The binder covers a largely hydrophobic surface of UPF0434 protein RPB_0294 from Rhodopseudomonas palustris. A short helix and neighbouring loops present leucine, isoleucine, methionine and proline side chains there, with charged residues around the rim. Every structure and outcome described here is computed, and none of these binders has been made or assayed.

Target sequence: MTTPPERPETSVDRKLLEILVCPVTKGPLEFDAARQELISRGAKLAYPIRDGIPIMLPEEARKLG

Starting design, an 81-residue minibinder: SLAARIARRIVAEIKALAQEFDRTSGSKARRRIENKIEAKSKELVIYDPEIGNMMLYGLDKKGMKGVKSVLIIAEQMLANQ

Predicted structure:
């Protein structure tokens, strides 16, 4: 196994958090470290982070309500 | 920079291959497209290791869903350069 599942590179994760926006609303994302999710309040979606990769596909996201 | 221009071109080629995948029937034909994406991703590592390695990992772990996710990320990362 070549890399840890949820943290391929610390600088990559931080850089991603600073630049990524919701693909639906283009609005900001909130990082939930406990759930390993990027939360889009505007879209009411939480995008999972799996194996260090944000899965920013609405059909894979958890609905917030 | 020249590396960023090449990386953007390769990402666009991967995007086109992903679109072709969606239009393609049959597992053999789809596998050939995935192989092309893998080859392009290895080339991408040369010019942008961060995006290239993320693309290879995404393809390996999540298949075309991984590729599509990383394309979204890559386009956002490259737009900020």
């Amino acid at each position: 196994m070549t890399t840890p599942p949820e943290r391929p590179e610390t600088s990559v994760d931080r850089k991603l958090l600073e630049i990524l926006v919701c693909p639906v609303t283009k609005g900001p994302l909130e990082f939930d470290a406990a759930r390993q999710e990027l939360i889009s309040r505007g879209a009411k979606l939480a995008y999972p982070i799996r194996d260090g990769i944000p899965i920013m596909l609405p059909e894979e996201a958890r609905k917030l309500g | 920079s020249l590396a960023a221009r090449i990386a953007r071109r390769i990402v666009a080629e991967i995007k086109a291959l992903a679109q072709e995948f969606d239009r393609t029937s049959g597992s053999k034909a789809r596998r050939r497209i995935e192989n092309k994406i893998e080859a392009k991703s290895k080339e991408l590592v040369i010019y942008d290791p961060e995006i290239g390695n993320m693309m290879l990992y995404g393809l390996d772990k999540k298949g075309m869903k991984g590729v599509k996710s990383v394309l979204i990320i890559a386009e956002q990362m490259l737009a900020n350069q």

In the starting model, binder helix 4 runs across this surface. Its K65 forms a salt bridge with target E60, S69 rests on I55, I72 on M56, V70 on I53, and I73 on L20 and P54. Further along, Q76 hydrogen-bonds to the backbone of target V21, M77 covers L16 and I19, and N80 meets I19. From binder helix 3, M54 and Y57 contact target I53, while E50 pairs with target K15. Each round mutates the incumbent, the best design so far, and is judged against it.

## Round 1: N80->R

N80->R is predicted to boost binding and is carried forward. Near the end of binder helix 4, both asparagine and arginine lie against target I19. The longer aliphatic stem of arginine may cover the isoleucine better while leaving its charge in solvent, although no new partner appears to account for the gain.

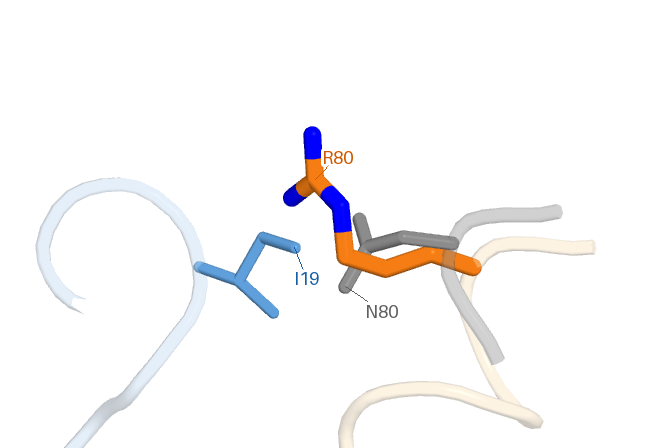
N80->R beside target I19, with the old side chain in gray, the new one in orange and the target's residues in blue. In every panel, a dashed line is a polar contact in that particular model; a bond that most other predictions lack is treated as absent in the text.

## Round 2: I72->L

I72->L gives a much poorer predicted binder and is discarded. In the incumbent, this isoleucine in the middle of helix 4 sits against target M56, whereas the leucine variant cannot be placed reliably on the target. Since the two side chains match in size and hydrophobicity, a difference in shape is the likely cause.

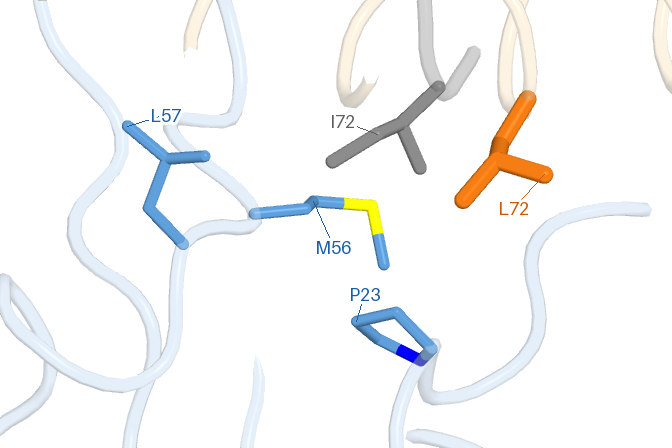
I72->L with target P23, M56 and L57.

## Round 3: R80->M

R80->M is predicted to be harmful, so arginine stays. Methionine still reaches target I19, and the local contacts therefore do not explain the decline. Further back on helix 4, binder K68 loses its contact with target L57, which may reflect a small change in how the helix sits.

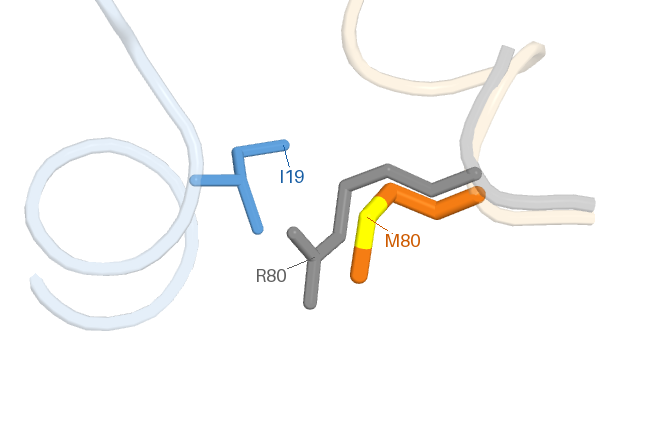
R80->M next to target I19.

## Round 4: S69->V/R80->Y

Together, S69->V/R80->Y are predicted to diminish binding sharply, and neither is kept. Binder S69 rests on target I55 and R80 on I19, but the double mutant has no dependable bound arrangement. A branched valine might crowd the target loop where serine fits, though its effect cannot be separated from that of the tyrosine.

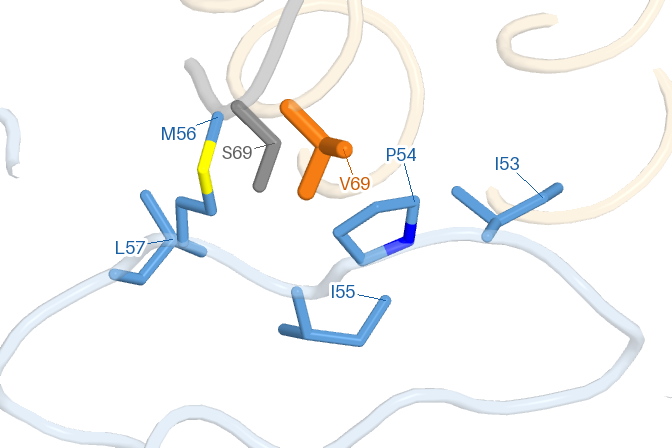
S69->V with the target loop from I53 to L57.

## Round 5: G58->F/I73->F

The pair G58->F/I73->F is predicted to be very harmful and is dropped. Beforehand, G58 on binder helix 3 only grazes target I53, and I73 on helix 4 nestles against L20 and P54. Afterwards the binder's position is uncertain. Two added aromatic rings may exceed the room available, and either or both could be responsible.

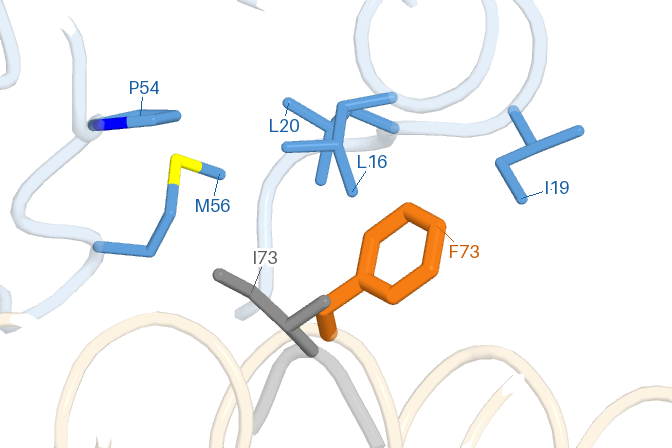
I73->F among target L16, I19, L20, P54 and M56.

## Round 6: K65->R

With K65->R the design is a far poorer predicted binder, and lysine remains. Arginine, at the start of helix 4, preserves the salt bridge to target E60 but gives up the lysine's contact with I55. Binder K62 also loses its salt bridge to target D51, and K68 leaves L57, although S69 gains hydrogen bonds to the backbone of target P54 and M56. The broader guanidinium group seems to unsettle this end of the interface despite carrying the same charge.

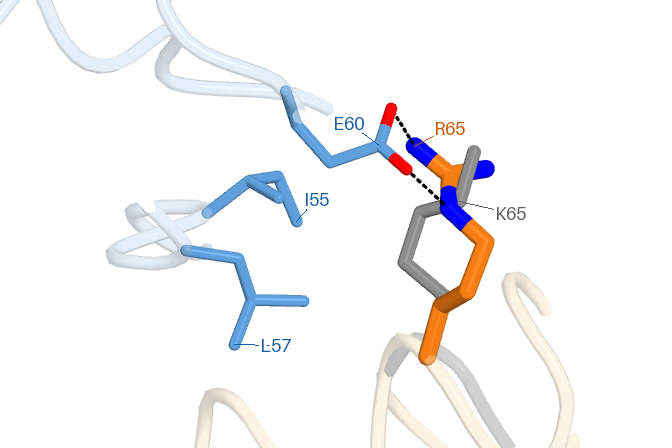
K65->R with target I55, L57 and E60.

## Round 7: K68->R

K68->R is predicted to be harmless but no improvement, so the incumbent stands. Both side chains extend from helix 4 to lie along target L57, and arginine adds a salt bridge to E59. Ion pairs at the rim of an interface compete with water, which may be why this one brings no evident benefit.

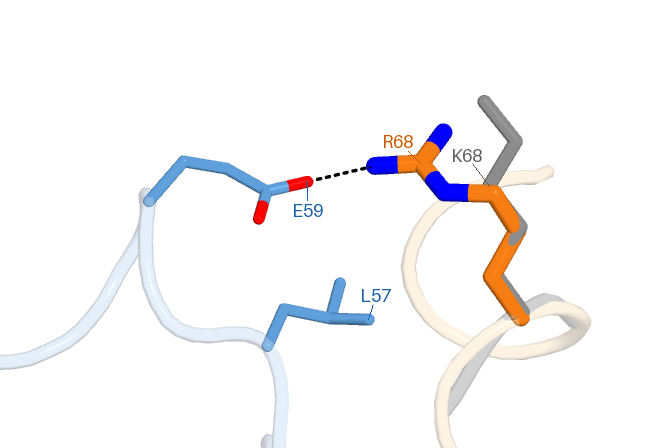
K68->R near target L57 and E59.

## Round 8: R80->V

R80->V is predicted to diminish binding and is set aside. Arginine leans on target I19, whereas valine finds no lasting partner. It is probably too short to reach the isoleucine from the end of helix 4, so its hydrophobic surface goes unused.

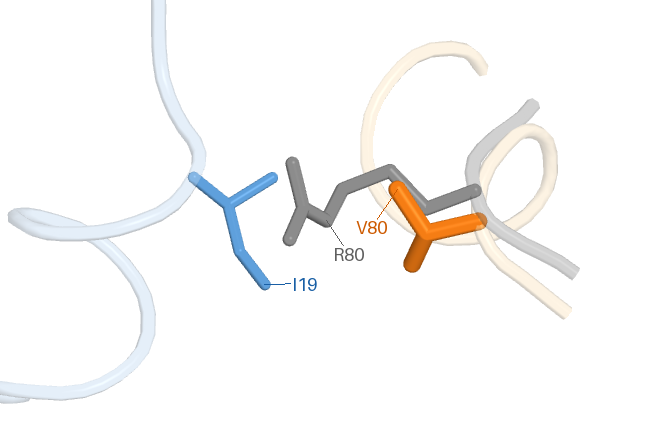
R80->V opposite target I19.

## Round 9: S69->M

A much poorer predicted binder results from S69->M, and serine is retained. The small serine lies against target I55, but with methionine the complex is too uncertain for its contacts to be read. This single mutation suggests that helix 4 passes too close to the target loop here to admit a long side chain, even a flexible, hydrophobic one.

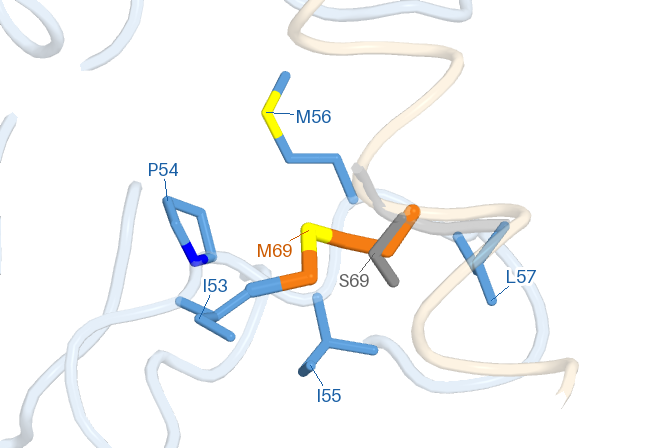
S69->M facing target I53, P54, I55, M56 and L57.

## Round 10: M54->F

M54->F is predicted to be helpful and joins R80 in the incumbent. Although this helix 3 methionine touches target I53 in the starting model, it has no consistent contact going into this round. Phenylalanine engages I53, plausibly because its rigid ring offers a broader hydrophobic face. Elsewhere, binder K62 settles against target D51, and binder E50 is no longer near the like charge of target D13.

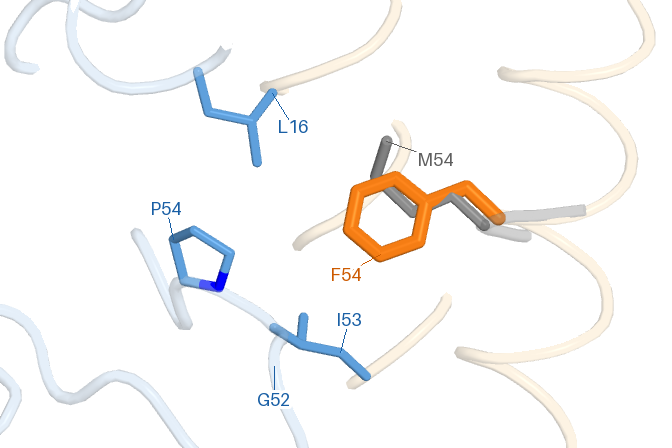
M54->F with target L16, G52, I53 and P54.

## Round 11: S69->W/Q76->Y

S69->W/Q76->Y is predicted to diminish binding greatly and is rejected. Tryptophan touches target I53 as well as I55, but tyrosine loses the glutamine's contacts with L20 and V21, including the backbone hydrogen bond. The binder shifts, parting its K65 from target E60 and its K68 from L57. A wedge at position 69 would fit the earlier rounds, but the lost anchor at 76 could also contribute.

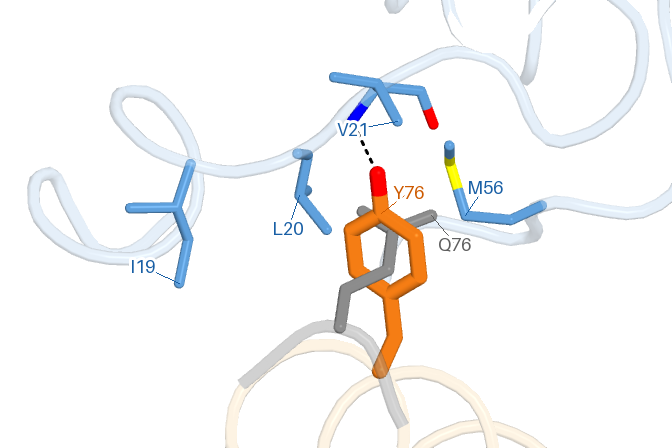
Q76->Y with target I19, L20, V21 and M56.

## Round 12: V11->I/K62->Q

V11->I/K62->Q yields a better predicted binder, and both mutations are carried forward. At position 62 on helix 3, glutamine trades the salt bridge to target D51 for a hydrogen bond, stays against R50 and reaches I53 and I55. Binder S69 gains a hydrogen bond to the backbone of target M56, and K65 meets L57, though it also nears the positive R50. Position 11, on helix 1, holds no regular contact with the target in either form. The visible changes thus centre on the glutamine, but the gain belongs to the pair.

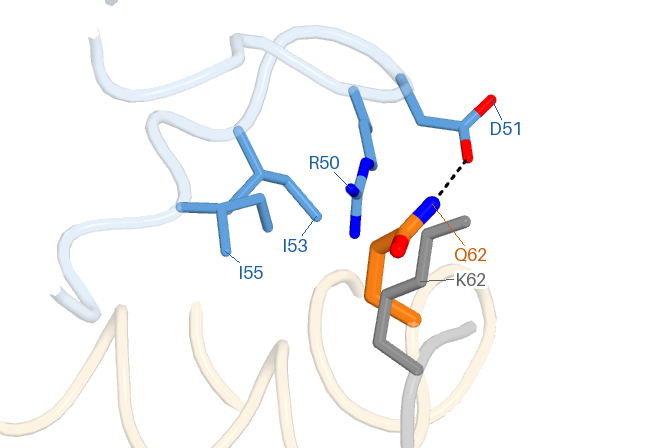
K62->Q among target R50, D51, I53 and I55.

## Round 13: F54->M

The reversion F54->M is predicted to be harmless, and with nothing gained, phenylalanine stays. The ring now covers target L16 and I53, whereas methionine merely brushes L16. Binder I73 and M77 lose contact with target M56 and L16 respectively, while S69 gains a hydrogen bond to the P54 backbone. The advantage of phenylalanine in round 10 appears to depend on the surrounding sequence.

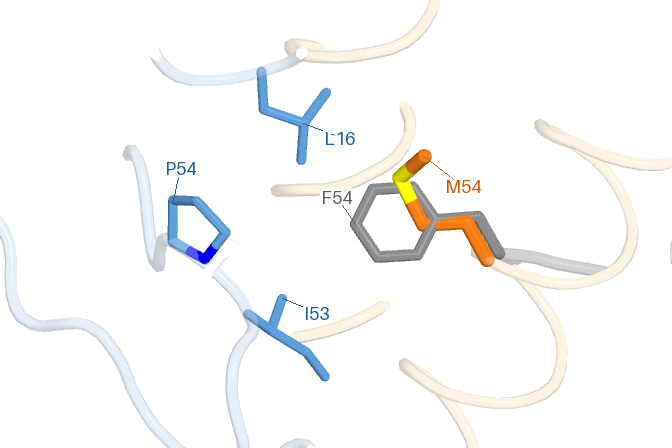
F54->M beside target L16, I53 and P54.

## Round 14: Y57->A

Y57->A leaves predicted binding about level and is not adopted. The helix 3 tyrosine lies over target D51 and I53 and hydrogen-bonds to the D51 backbone, while alanine scarcely reaches I53. Binder F54 and S69 pick up interactions with target P54, as K65 and I73 lose theirs with L57 and M56. Either these adjustments compensate, or the tyrosine contributes less than its contacts suggest.

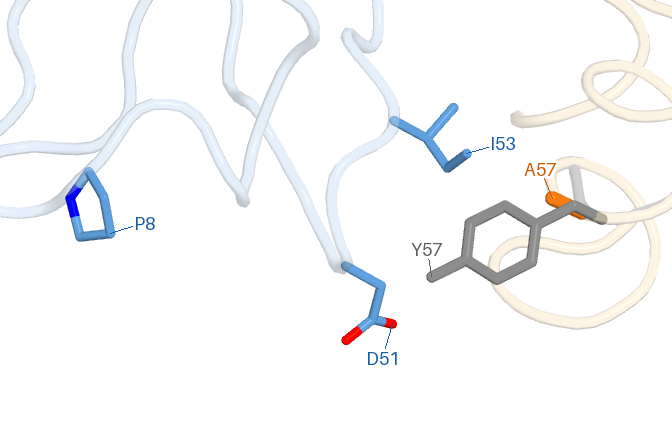
Y57->A with target P8, D51 and I53.

## Round 15: R80->M

Made on the current incumbent, R80->M is predicted to be harmless, though it does not displace arginine. Both residues contact target I19, just as in round 3, where the same mutation is unfavourable. This time binder K68 keeps its hold on target L57, so the intervening mutations may have made the interface more tolerant.

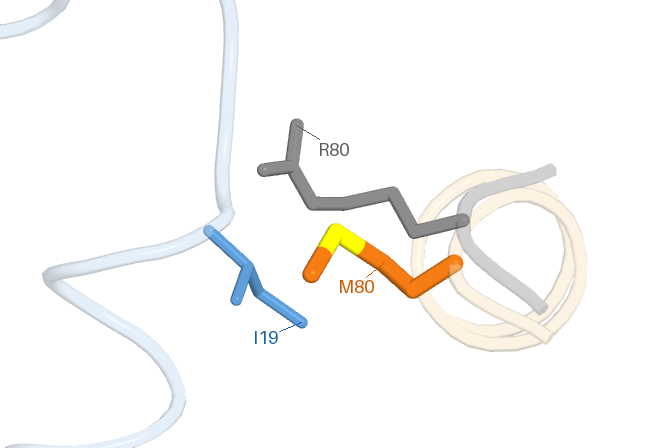
R80->M alongside target I19.

## Round 16: I72->N

I72->N is predicted to be severely harmful and is discarded. Asparagine makes only glancing contact with target M56, and binder S69 and I73 lose their interactions with that methionine too. Binder Q62 also leaves target I55. A short polar amide is probably a poor cover for M56, and the loss seems to spread to neighbouring positions.

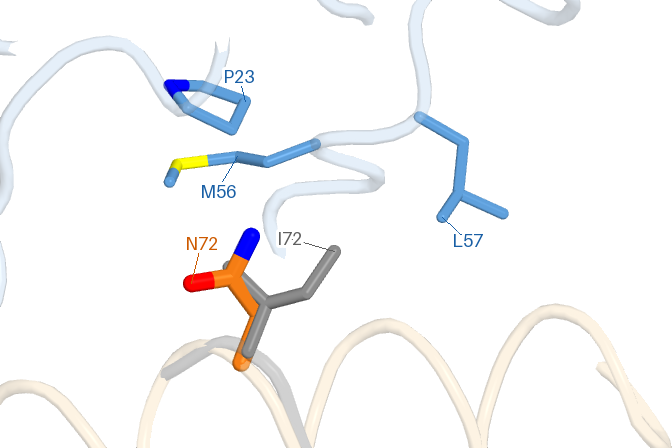
I72->N near target P23, M56 and L57.

## Round 17: E50->H

E50->H is predicted to be neutral, and the incumbent is unchanged. The starting model's salt bridge to target K15 is absent by now, and neither glutamate nor histidine engages the target consistently from this part of helix 3. That presumably explains why removing the charge matters so little.

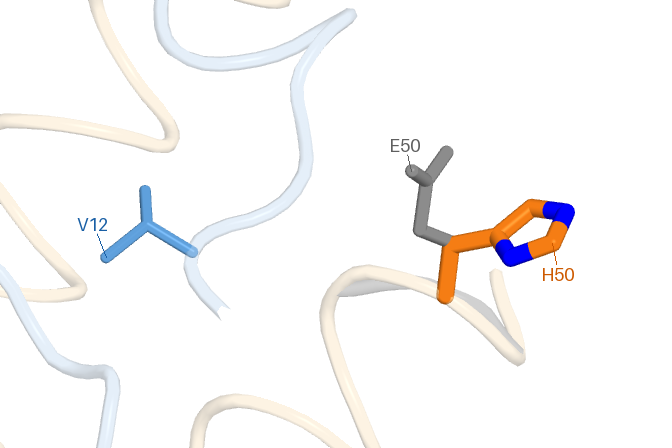
E50->H with target V12.

## Round 18: Q62->E

Q62->E makes neither a better nor a poorer predicted binder, so glutamine is kept. Glutamate stays against target R50 and I55 and forms a salt bridge with R50. However, it loses I53, and the hydrogen bond to D51 gives way to a close approach of negative charges. Attraction and repulsion may roughly cancel between these oppositely charged target residues.

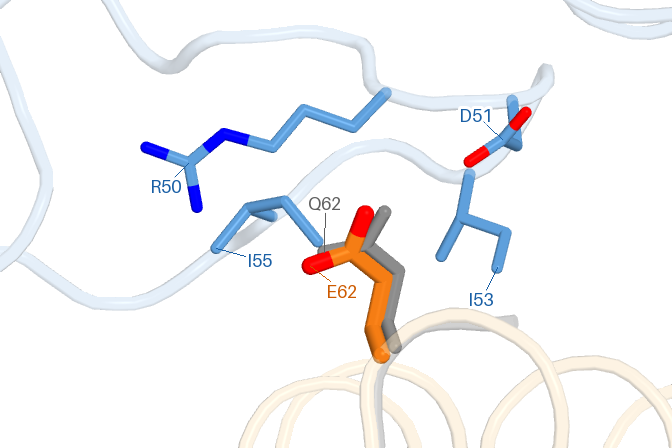
Q62->E with target R50, D51, I53 and I55.

## Round 19: I72->Y

I72->Y is predicted to be harmless, without bettering the incumbent. Tyrosine maintains contact with target M56, extends to P23 and hydrogen-bonds to the V21 backbone. In exchange, binder Q76 loses its own hydrogen bond to V21, and I73 leaves M56. Set beside leucine and asparagine, this suggests that position 72 can accept a larger residue provided it still lies well against M56.

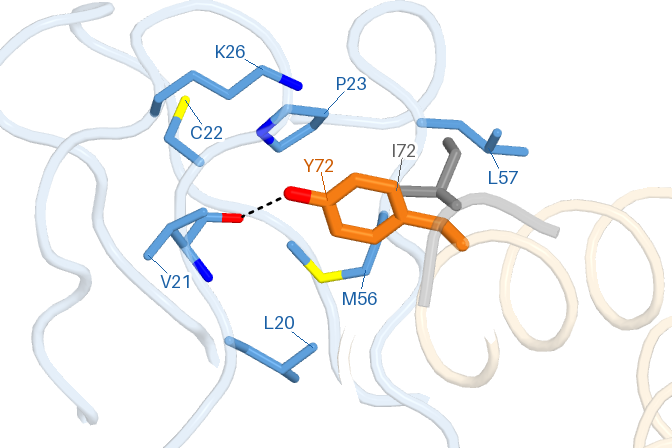
I72->Y amid target residues including V21, P23 and M56.

## The final design

The best design overall is the incumbent from round 12, which carries V11->I/M54->F/K62->Q/N80->R. It is a far better predicted binder than the starting design, and its interface is modelled with confidence.

Final sequence: SLAARIARRIIAEIKALAQEFDRTSGSKARRRIENKIEAKSKELVIYDPEIGNFMLYGLDKQGMKGVKSVLIIAEQMLARQ

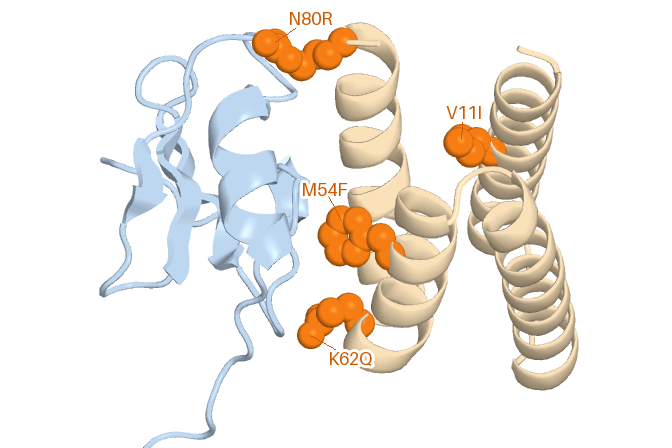
The whole final complex, with the target in pale blue, the binder in pale orange and the side chains that differ from the start as orange spheres.

The predictions favor a binder whose helix 4 lies closely along the target's hydrophobic surface. Position 69 is best left as a small serine, resting on target I55 and hydrogen-bonding to the M56 backbone, since every design with a larger residue there fares much worse. Position 72 needs a side chain that covers M56, as isoleucine and tyrosine do. At position 65, lysine is strongly preferred to arginine as the partner of target E60. Binder I73, Q76 and M77 continue the interface over target L16, I19, L20 and V21, although their individual contributions are not isolated.

Around this core the modelled preferences are looser. A long side chain at position 80 suits target I19, and phenylalanine at 54 suits L16 and I53, with methionine an adequate substitute at either site only in the later sequence. Glutamine or glutamate serves at 62, beside target R50 and D51. Histidine at 50, alanine at 57 and arginine at 68 are tolerated, and the added salt bridges at the rim bring no net predicted gain.

The changes to avoid, according to these predictions, are extra bulk at 69, leucine or asparagine at 72, arginine at 65, valine at 80, and phenylalanines at 58 and 73 together. At the core of this interface, fit appears to matter more than chemical similarity to the residue being replaced.